A site made of an exposed strand edge beside a helix poses two chemical problems at once. The strand's backbone offers hydrogen bonds that demand precise alignment, while the nonpolar side chains nearby call for a surface of matching shape. Here the site belongs to a YukD family type VII secretion protein from Ligilactobacillus. Nothing has been tested at the bench: all structures and changes in binding are computed predictions.

Target sequence, possibly one domain of the protein: MDEQLIRIGLKYAGTVYDLQVSKKTTLKLLAEQLGPALAVVNVNLPAKFELHLLNKALTLDENVPLQAYPLGNGDQFEVSVRKENDDDK

Starting minibinder, 89 residues: SIEEIVEKIVEEIRRYAEENGIKAEIYVEKKGPGEVDVTSFLTFPDGRIIVFVFNSEGYPYMVRINAGDSEPVLRLIRFLLSLVKKYLQ

Structure prediction before any mutation:
């Protein structure tokens, strides 16, 4: 068992990317690292975005390590762009 | 040292990839004294991709791109997790 990683989903542009990330990371650090990593494989994330947890009534602080929250394998996140004028369809 | 740890990890990844018909593109980026980021793009012949990322701070993660859960992919992931345990935990 000595792994410090969890398997989570990242939903972006109709595709779900499976991630395995350290529980010691934060959403802010992960978001900063994902853009460059995915760009090399032709997945272009927005320059600035947030990661939002899906299907749980839990609001995460992007600066708090994931291990502080009841997250586990199979949790899903989506890429969300901060567009203040796009709150309702 | 972190440099020796990085060299050992990169060597193990390259060897595994060669033995298993996986294309390995490994990028080492020095950010300063003792600060190293490593990004490994591991591509199967059928186009499935695992991106294994770690840095000198010990926050590794993997991105699975169109990887699914086939046996070759799961074996690679188990190998990468063993490297996390051996060198990064």
């Amino acid at each position: 068992m000595d792994e410090q990683l969890i398997r989570i989903g990242l939903k972006y542009a109709g595709t779900v990317y499976d991630l395995q990330v350290s529980k010691k990371t934060t959403l802010k650090l992960l978001a900063e690292q994902l853009g460059p990593a995915l760009a090399v494989v032709n997945v272009n994330l927005p320059a600035k975005f947030e990661l939002h947890l899906l299907n749980k009534a839990l609001t995460l602080d992007e600066n708090v390590p994931l291990q502080a929250y009841p997250l586990g394998n199979g949790d899903q996140f989506e890429v969300s762009v901060r567009k203040e004028n796009d709150d309702d369809k | 040292s972190i440099e020796e740890i990085v060299e050992k990890i990169v060597e193990e990844i390259r060897r595994y990839a060669e033995e298993n018909g996986i294309k390995a593109e490994i990028y080492v980026e020095k950010k300063g004294p003792g600060e190293v980021d490593v990004t490994s793009f591991l591509t199967f012949p059928d186009g499935r991709i695992i991106v294994f990322v770690f840095n000198s701070e010990g926050y590794p993660y993997m991105v699975r791109i169109n990887a699914g859960d086939s046996e070759p992919v799961l074996r690679l992931i188990r190998f990468l997790l063993s490297l996390v345990k051996k060198y990064l935990q």

The binder's fourth strand pairs with the target's edge through backbone hydrogen bonds to target D18, Q20 and S22. Its second and third strands cover A37, V40 and V41 on the target helix. Each round makes one or two substitutions in the baseline, the best design so far, and is judged against it.

The first round, M62T, leaves predicted binding about the same. On the binder's fourth strand, methionine lies against target Q20 and shares a backbone hydrogen bond with it. Threonine gives up the packing but keeps the bond, which suggests that the methionine side chain adds little. The starting design remains the baseline.

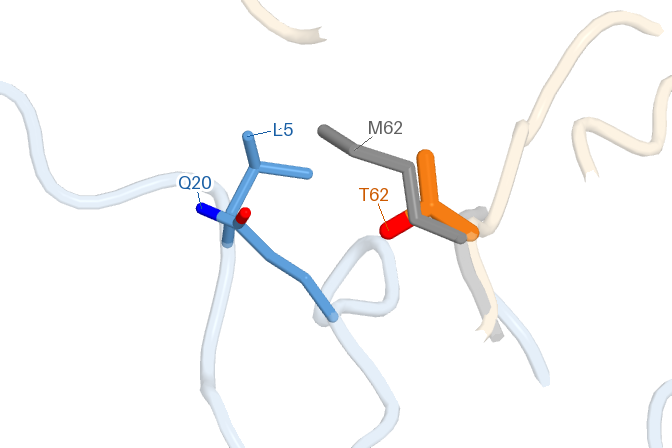
M62T is shown with target L5 and Q20, with the old side chain in gray, the new one in orange and target residues in blue. Here and below, any dashes link polar atoms that lie close in one sampled model; the text follows the consensus of the predictions, so the two can differ.

With V63E, the design is predicted to bind worse. Valine, also on the fourth strand, nestles against target L19 and L38, where strand meets helix. The variant cannot be placed on the target with confidence, so its contacts are unknown, but burying a carboxylate among leucines is likely to be costly.

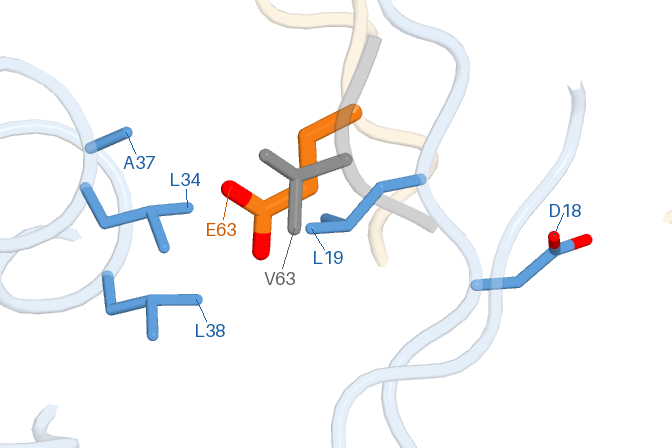
V63E is shown with target D18, L19, L34, A37 and L38.

P72E makes no appreciable difference to predicted binding. Neither residue at this position in the binder's second helix touches the target consistently. Elsewhere, binder I49, I65 and Q89 lose contact with target V41, Y17 and Q4 respectively, apparently at little cost.

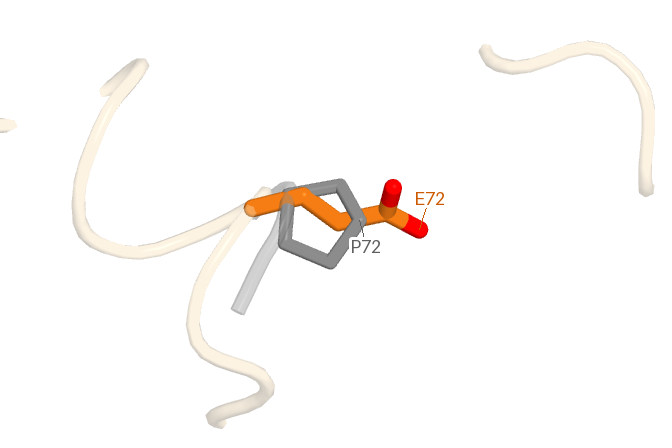
P72E is shown with the old binder laid onto the new pose and no target residue near enough to draw.

Q89S is predicted to bind about as well as the baseline. The binder's terminal glutamine rests on target Q4, which the shorter serine only grazes. Chain ends are often mobile, so this contact may be worth little.

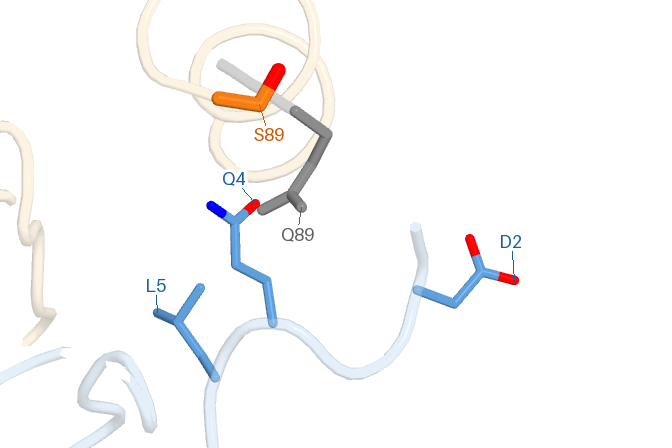
Q89S appears beside target D2, Q4 and L5.

After R64K, predicted binding is essentially unchanged. Arginine on the fourth strand packs against target D18 and bonds to its backbone, but sits near the like charge of target R7. Lysine packs and hydrogen bonds with target Q20 instead, in a different pose. Even a conservative substitution can therefore alter how a binder is modelled to sit.

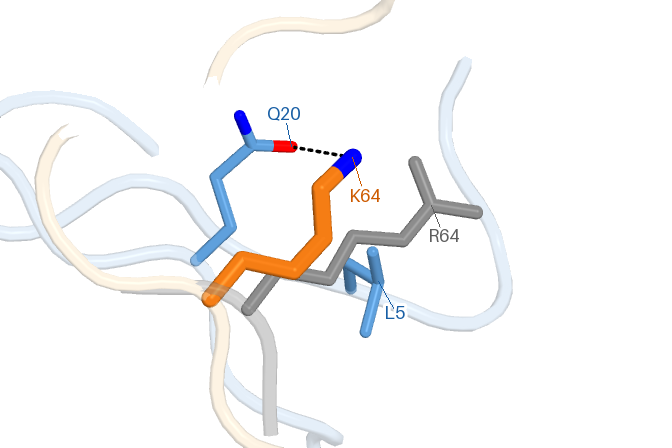
R64K is shown with target L5 and Q20, with the old binder laid onto the new pose.

Y59I is predicted to bind better. Tyrosine, early in the fourth strand, leans on target K24, whereas isoleucine meets target T25 and L29. Its compact, branched hydrocarbon plausibly suits the leucine on the helix. Binder P60 also gains packing against target S22, while the same contacts lost with P72E disappear again. The substitution enters the baseline.

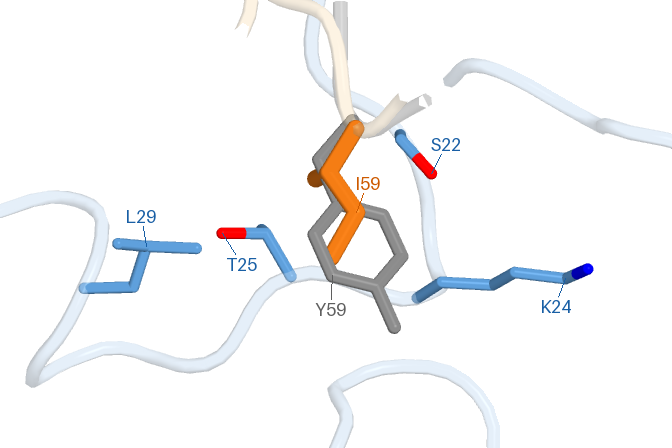
Y59I is shown with target S22, K24, T25 and L29.

The next round, Y61L, gives a design predicted to bind far better. Tyrosine reaches from the fourth strand to target V21, L30, Q33 and L34 and hydrogen bonds to the backbone of Q33. Leucine forfeits that bond and exchanges target V21 for L19. Around it, binder V51 gains target V40, binder V53 gains target A37, and the backbone of binder I59 bonds to target Q33, although the backbone bond from binder P60 to target S22 is lost.

A reasonable inference is that the smaller side chain fits among the target's leucines and lets the sheet settle against the helix, outweighing the lost hydrogen bonds. The baseline now carries Y59I and Y61L.

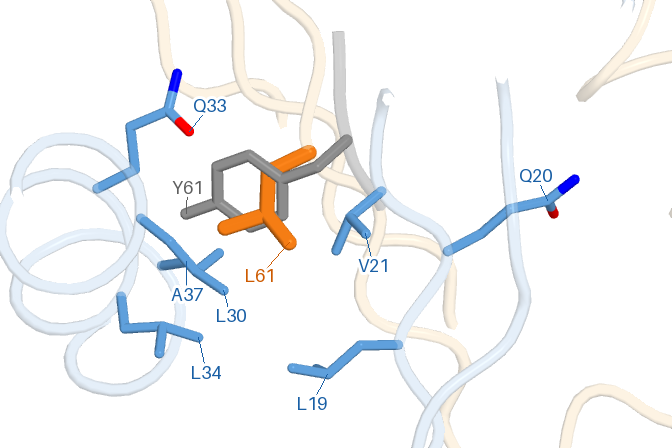
Y61L appears among target L19, Q20, V21, L30, Q33, L34 and A37.

Together, V53T and I59Y make predicted binding worse. On the third strand, valine touches target Q33 and A37, while the more polar threonine keeps only A37. The restored tyrosine retains target L29 but trades T25 for K24. The result agrees with the earlier preference for isoleucine, though either substitution could contribute, and neither is kept.

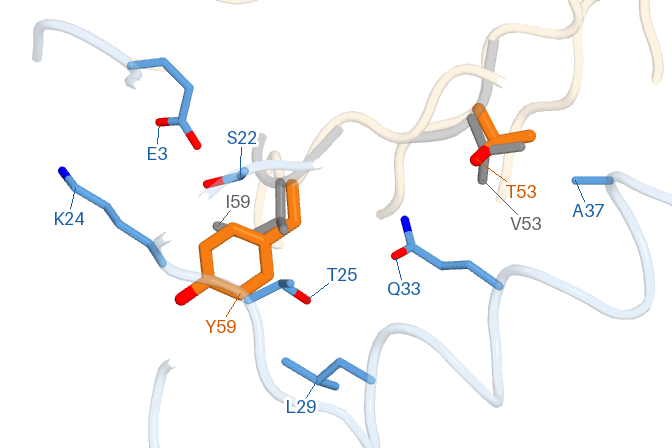
I59Y and V53T are shown with target residues including K24, T25, L29, Q33 and A37.

F41K has little effect on predicted binding. Phenylalanine on the second strand covers target V40 and V41. Lysine still packs against target V40 and adds a hydrogen bond to its backbone. Its methylene chain may stand in for part of the ring, with the new bond and small packing shifts nearby making up the rest.

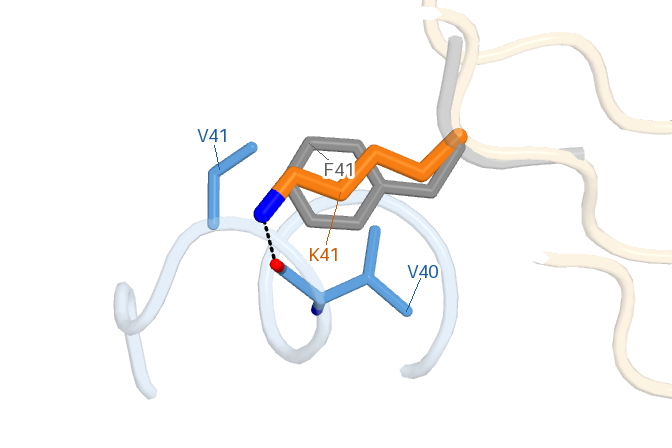
F41K is shown against target V40 and V41.

The pair Y27H and K31L is predicted to bind much like the baseline. Both lie on the first strand. Histidine only brushes target V40, where tyrosine packs, and position 31 has no persistent contact as lysine or leucine. This edge of the sheet seems to bear little of the interface.

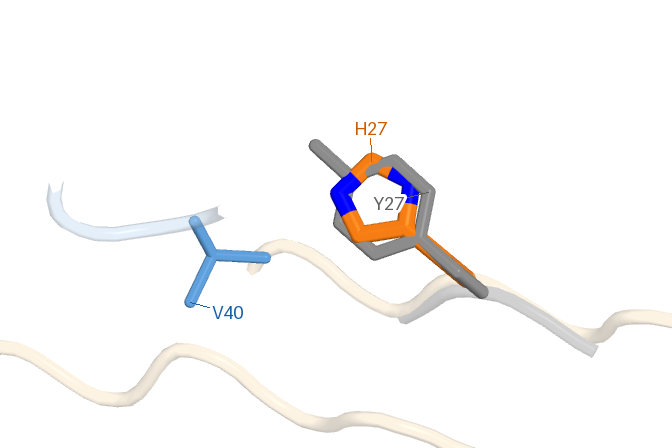
Y27H is shown beside target V40.

K31M alone also leaves the prediction where it stands. Methionine, like lysine, finds no lasting partner on the target, and a more nonpolar side chain presumably offers nothing without a surface to bury.

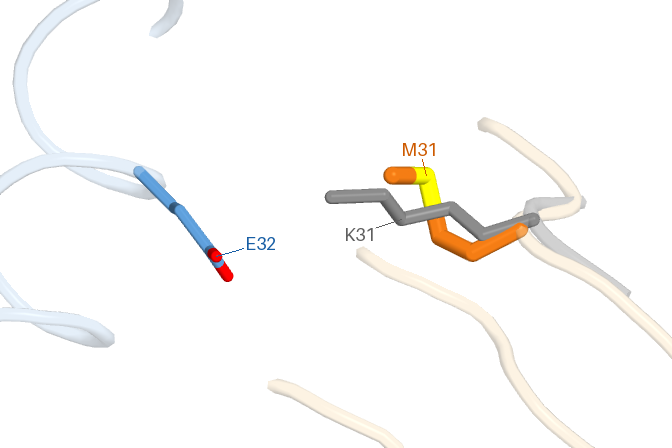
K31M is shown with target E32.

With N55E, the binder is predicted to bind worse. Asparagine on the third strand just reaches target L29 and Q33, while glutamate presses against L29. The closer contact probably hurts because it sets a charge against a hydrocarbon that cannot replace the displaced water.

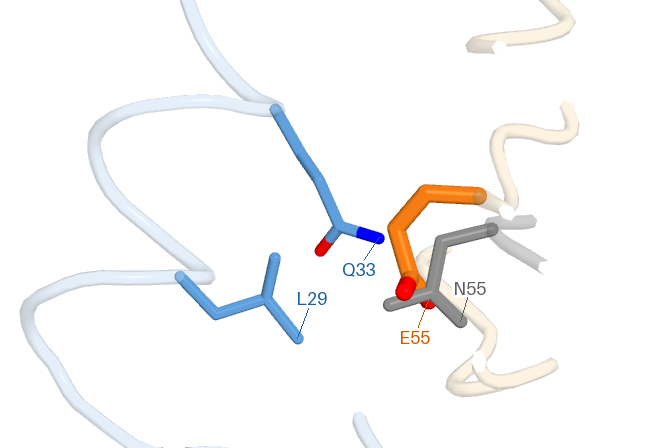
N55E appears with target L29 and Q33.

T39W is predicted to bind far worse. Threonine on the second strand skims target P36 and V40, whereas tryptophan spreads over target Q33, P36 and A37. Meanwhile, binder Y27 and V51 lose target V40, and binder F41 loses target V41. The bulky ring seems to act as a wedge, making its own contacts at its neighbors' expense.

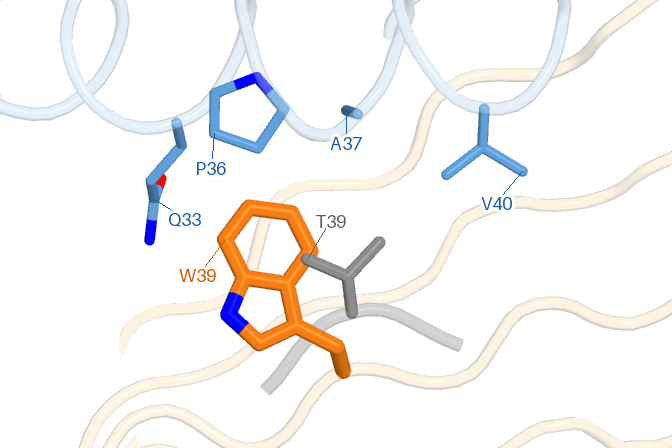
T39W is shown with target Q33, P36, A37 and V40.

Combining F54Q with R64N makes predicted binding much worse. Asparagine at 64 keeps the backbone bond and packing with target D18. It removes the like charge near target R7, but loses arginine's packing there and its hydrogen bond to target Q20. On the third strand, F54 scarcely meets target Q33, and glutamine makes no steady contact. The phenylalanine might support the binder's own fold, but the two effects cannot be separated.

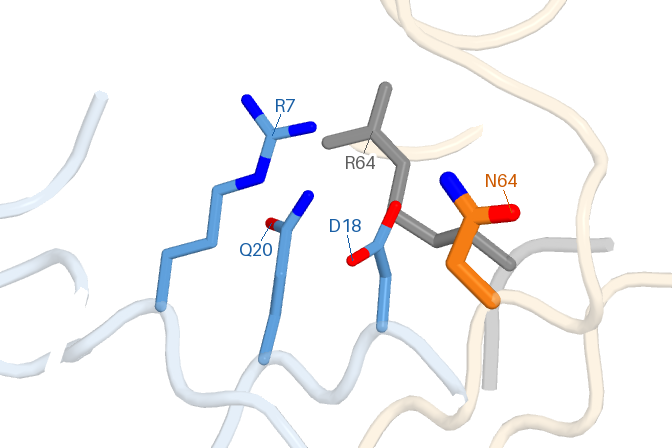
R64N is shown with target R7, D18 and Q20.

A variant carrying N55L and L61S is predicted to bind far worse. It has no reliable pose from which to read contacts. Small, polar serine could hardly fill leucine's place among target L19, L30, Q33 and L34, making it the likelier cause, although replacing the lightly engaged asparagine may also matter.

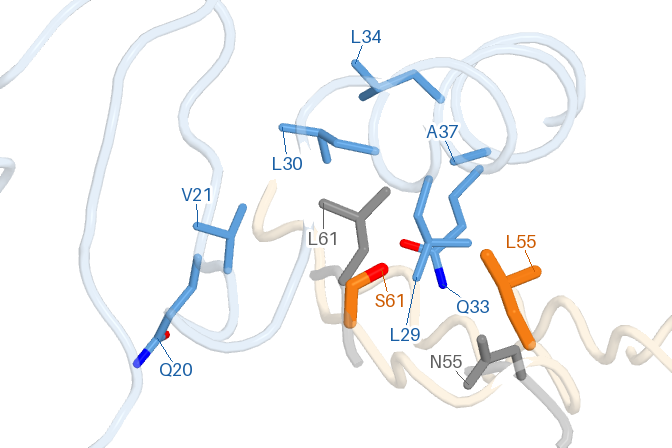
L61S and N55L are laid onto the earlier design's pose, with target residues including L29, L30, Q33 and L34.

With D37L and M62I, the design is predicted to bind better. Aspartate on the second strand has no stable target contact, but leucine reaches Q33 and P36 on the target helix. Isoleucine at 62 preserves the backbone bond to target Q20 and restores side-chain packing that has been absent there since Y61L. Binder N55 also settles against target L29. Broader nonpolar coverage is a plausible explanation, though neither substitution is tested alone. Both join the baseline.

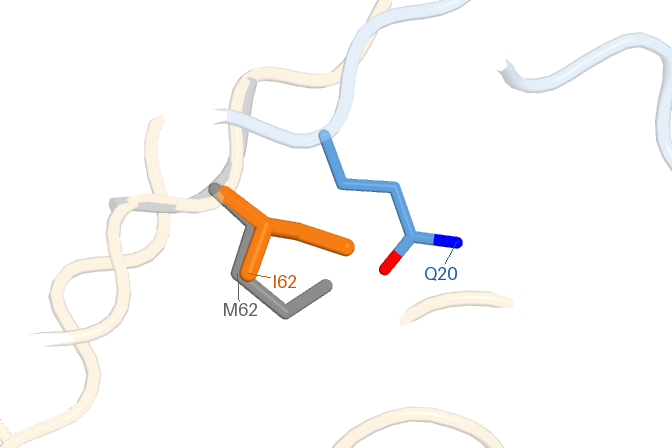
M62I is shown beside target Q20.

At the same positions, L37N and I62H give a design predicted to bind worse. Asparagine loses target P36 and hardly reaches Q33. Histidine keeps the contacts with target Q20 and adds a hydrogen bond, while binder R64 loses its own bond to that residue. Binder K85 gains a salt bridge to target D2, and binder P60 regains its backbone bond to target S22, yet these polar gains apparently fail to repay the losses.

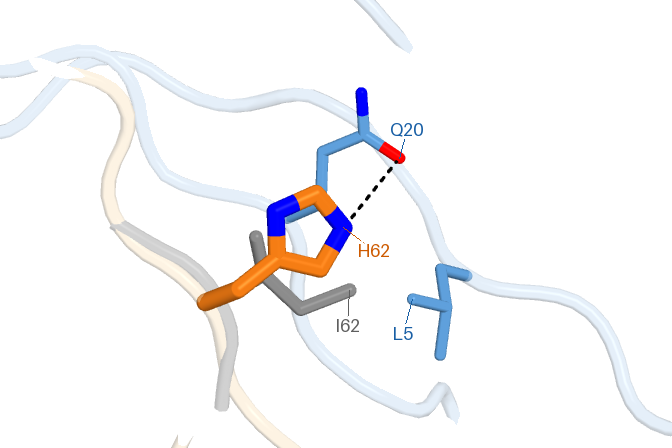
I62H appears with target L5 and Q20.

For I49K, predicted binding is worse. Isoleucine on the third strand lightly touches target V41, whereas lysine lies against target V40. Binder F41 shifts from target V41 to A37, and binder Y27 and L37 lose target V40 and P36 respectively. Accommodating a long, charged side chain probably unsettles this nonpolar patch, and the substitution is dropped.

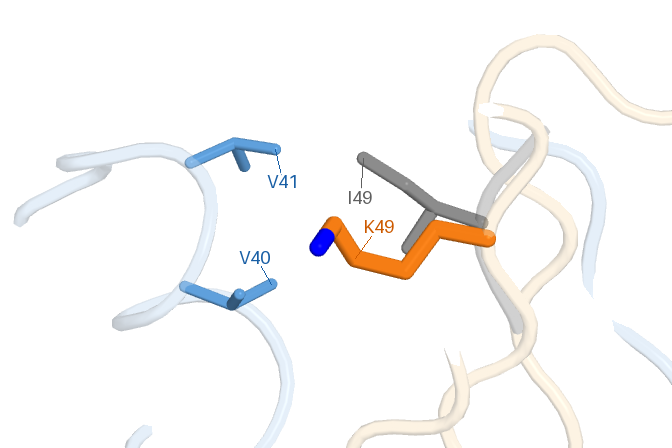
I49K is shown with target V40 and V41.

The best design overall carries D37L, Y59I, Y61L and M62I. It is predicted to bind far better than the start, and its interface is modelled with confidence.

Final sequence: SIEEIVEKIVEEIRRYAEENGIKAEIYVEKKGPGEVLVTSFLTFPDGRIIVFVFNSEGIPLIVRINAGDSEPVLRLIRFLLSLVKKYLQ

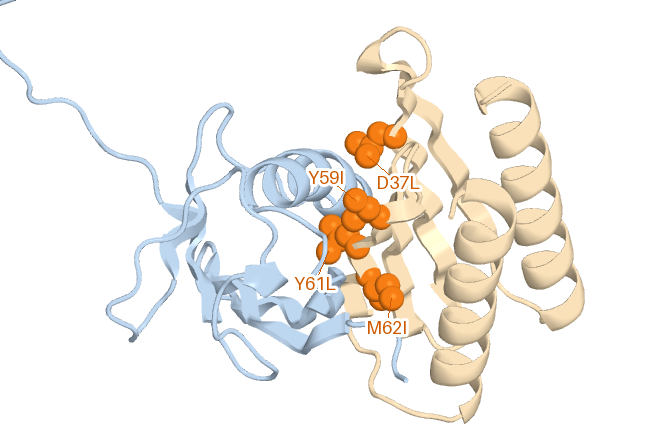
The final complex is shown with the target in pale blue, the binder in pale orange and the side chains that differ from the start as orange spheres.

Against this target, the predictions favor a binder strand that pairs with the backbone of target D18 and Q20 and presents compact, nonpolar side chains. The clearest preferences are leucine at binder position 61, among target L19, L30 and L34, and isoleucine at 59, against target T25 and L29, both in place of tyrosine. Valine at 63 suits target L19. Leucine at 37 and isoleucine at 62 are favored as a pair, while binder V51 and V53 cover the target helix. Position 64 accepts arginine or lysine, although the pose differs.

The predictions disfavor glutamate at binder positions 55 and 63, lysine at 49, a bulky ring at 39 and probably a small polar residue at 61. Positions 27, 31, 41, 72 and 89 tolerate the substitutions tried. Overall, they favor a close nonpolar fit along the helix over extra bulk or polar contacts gained at the expense of that fit.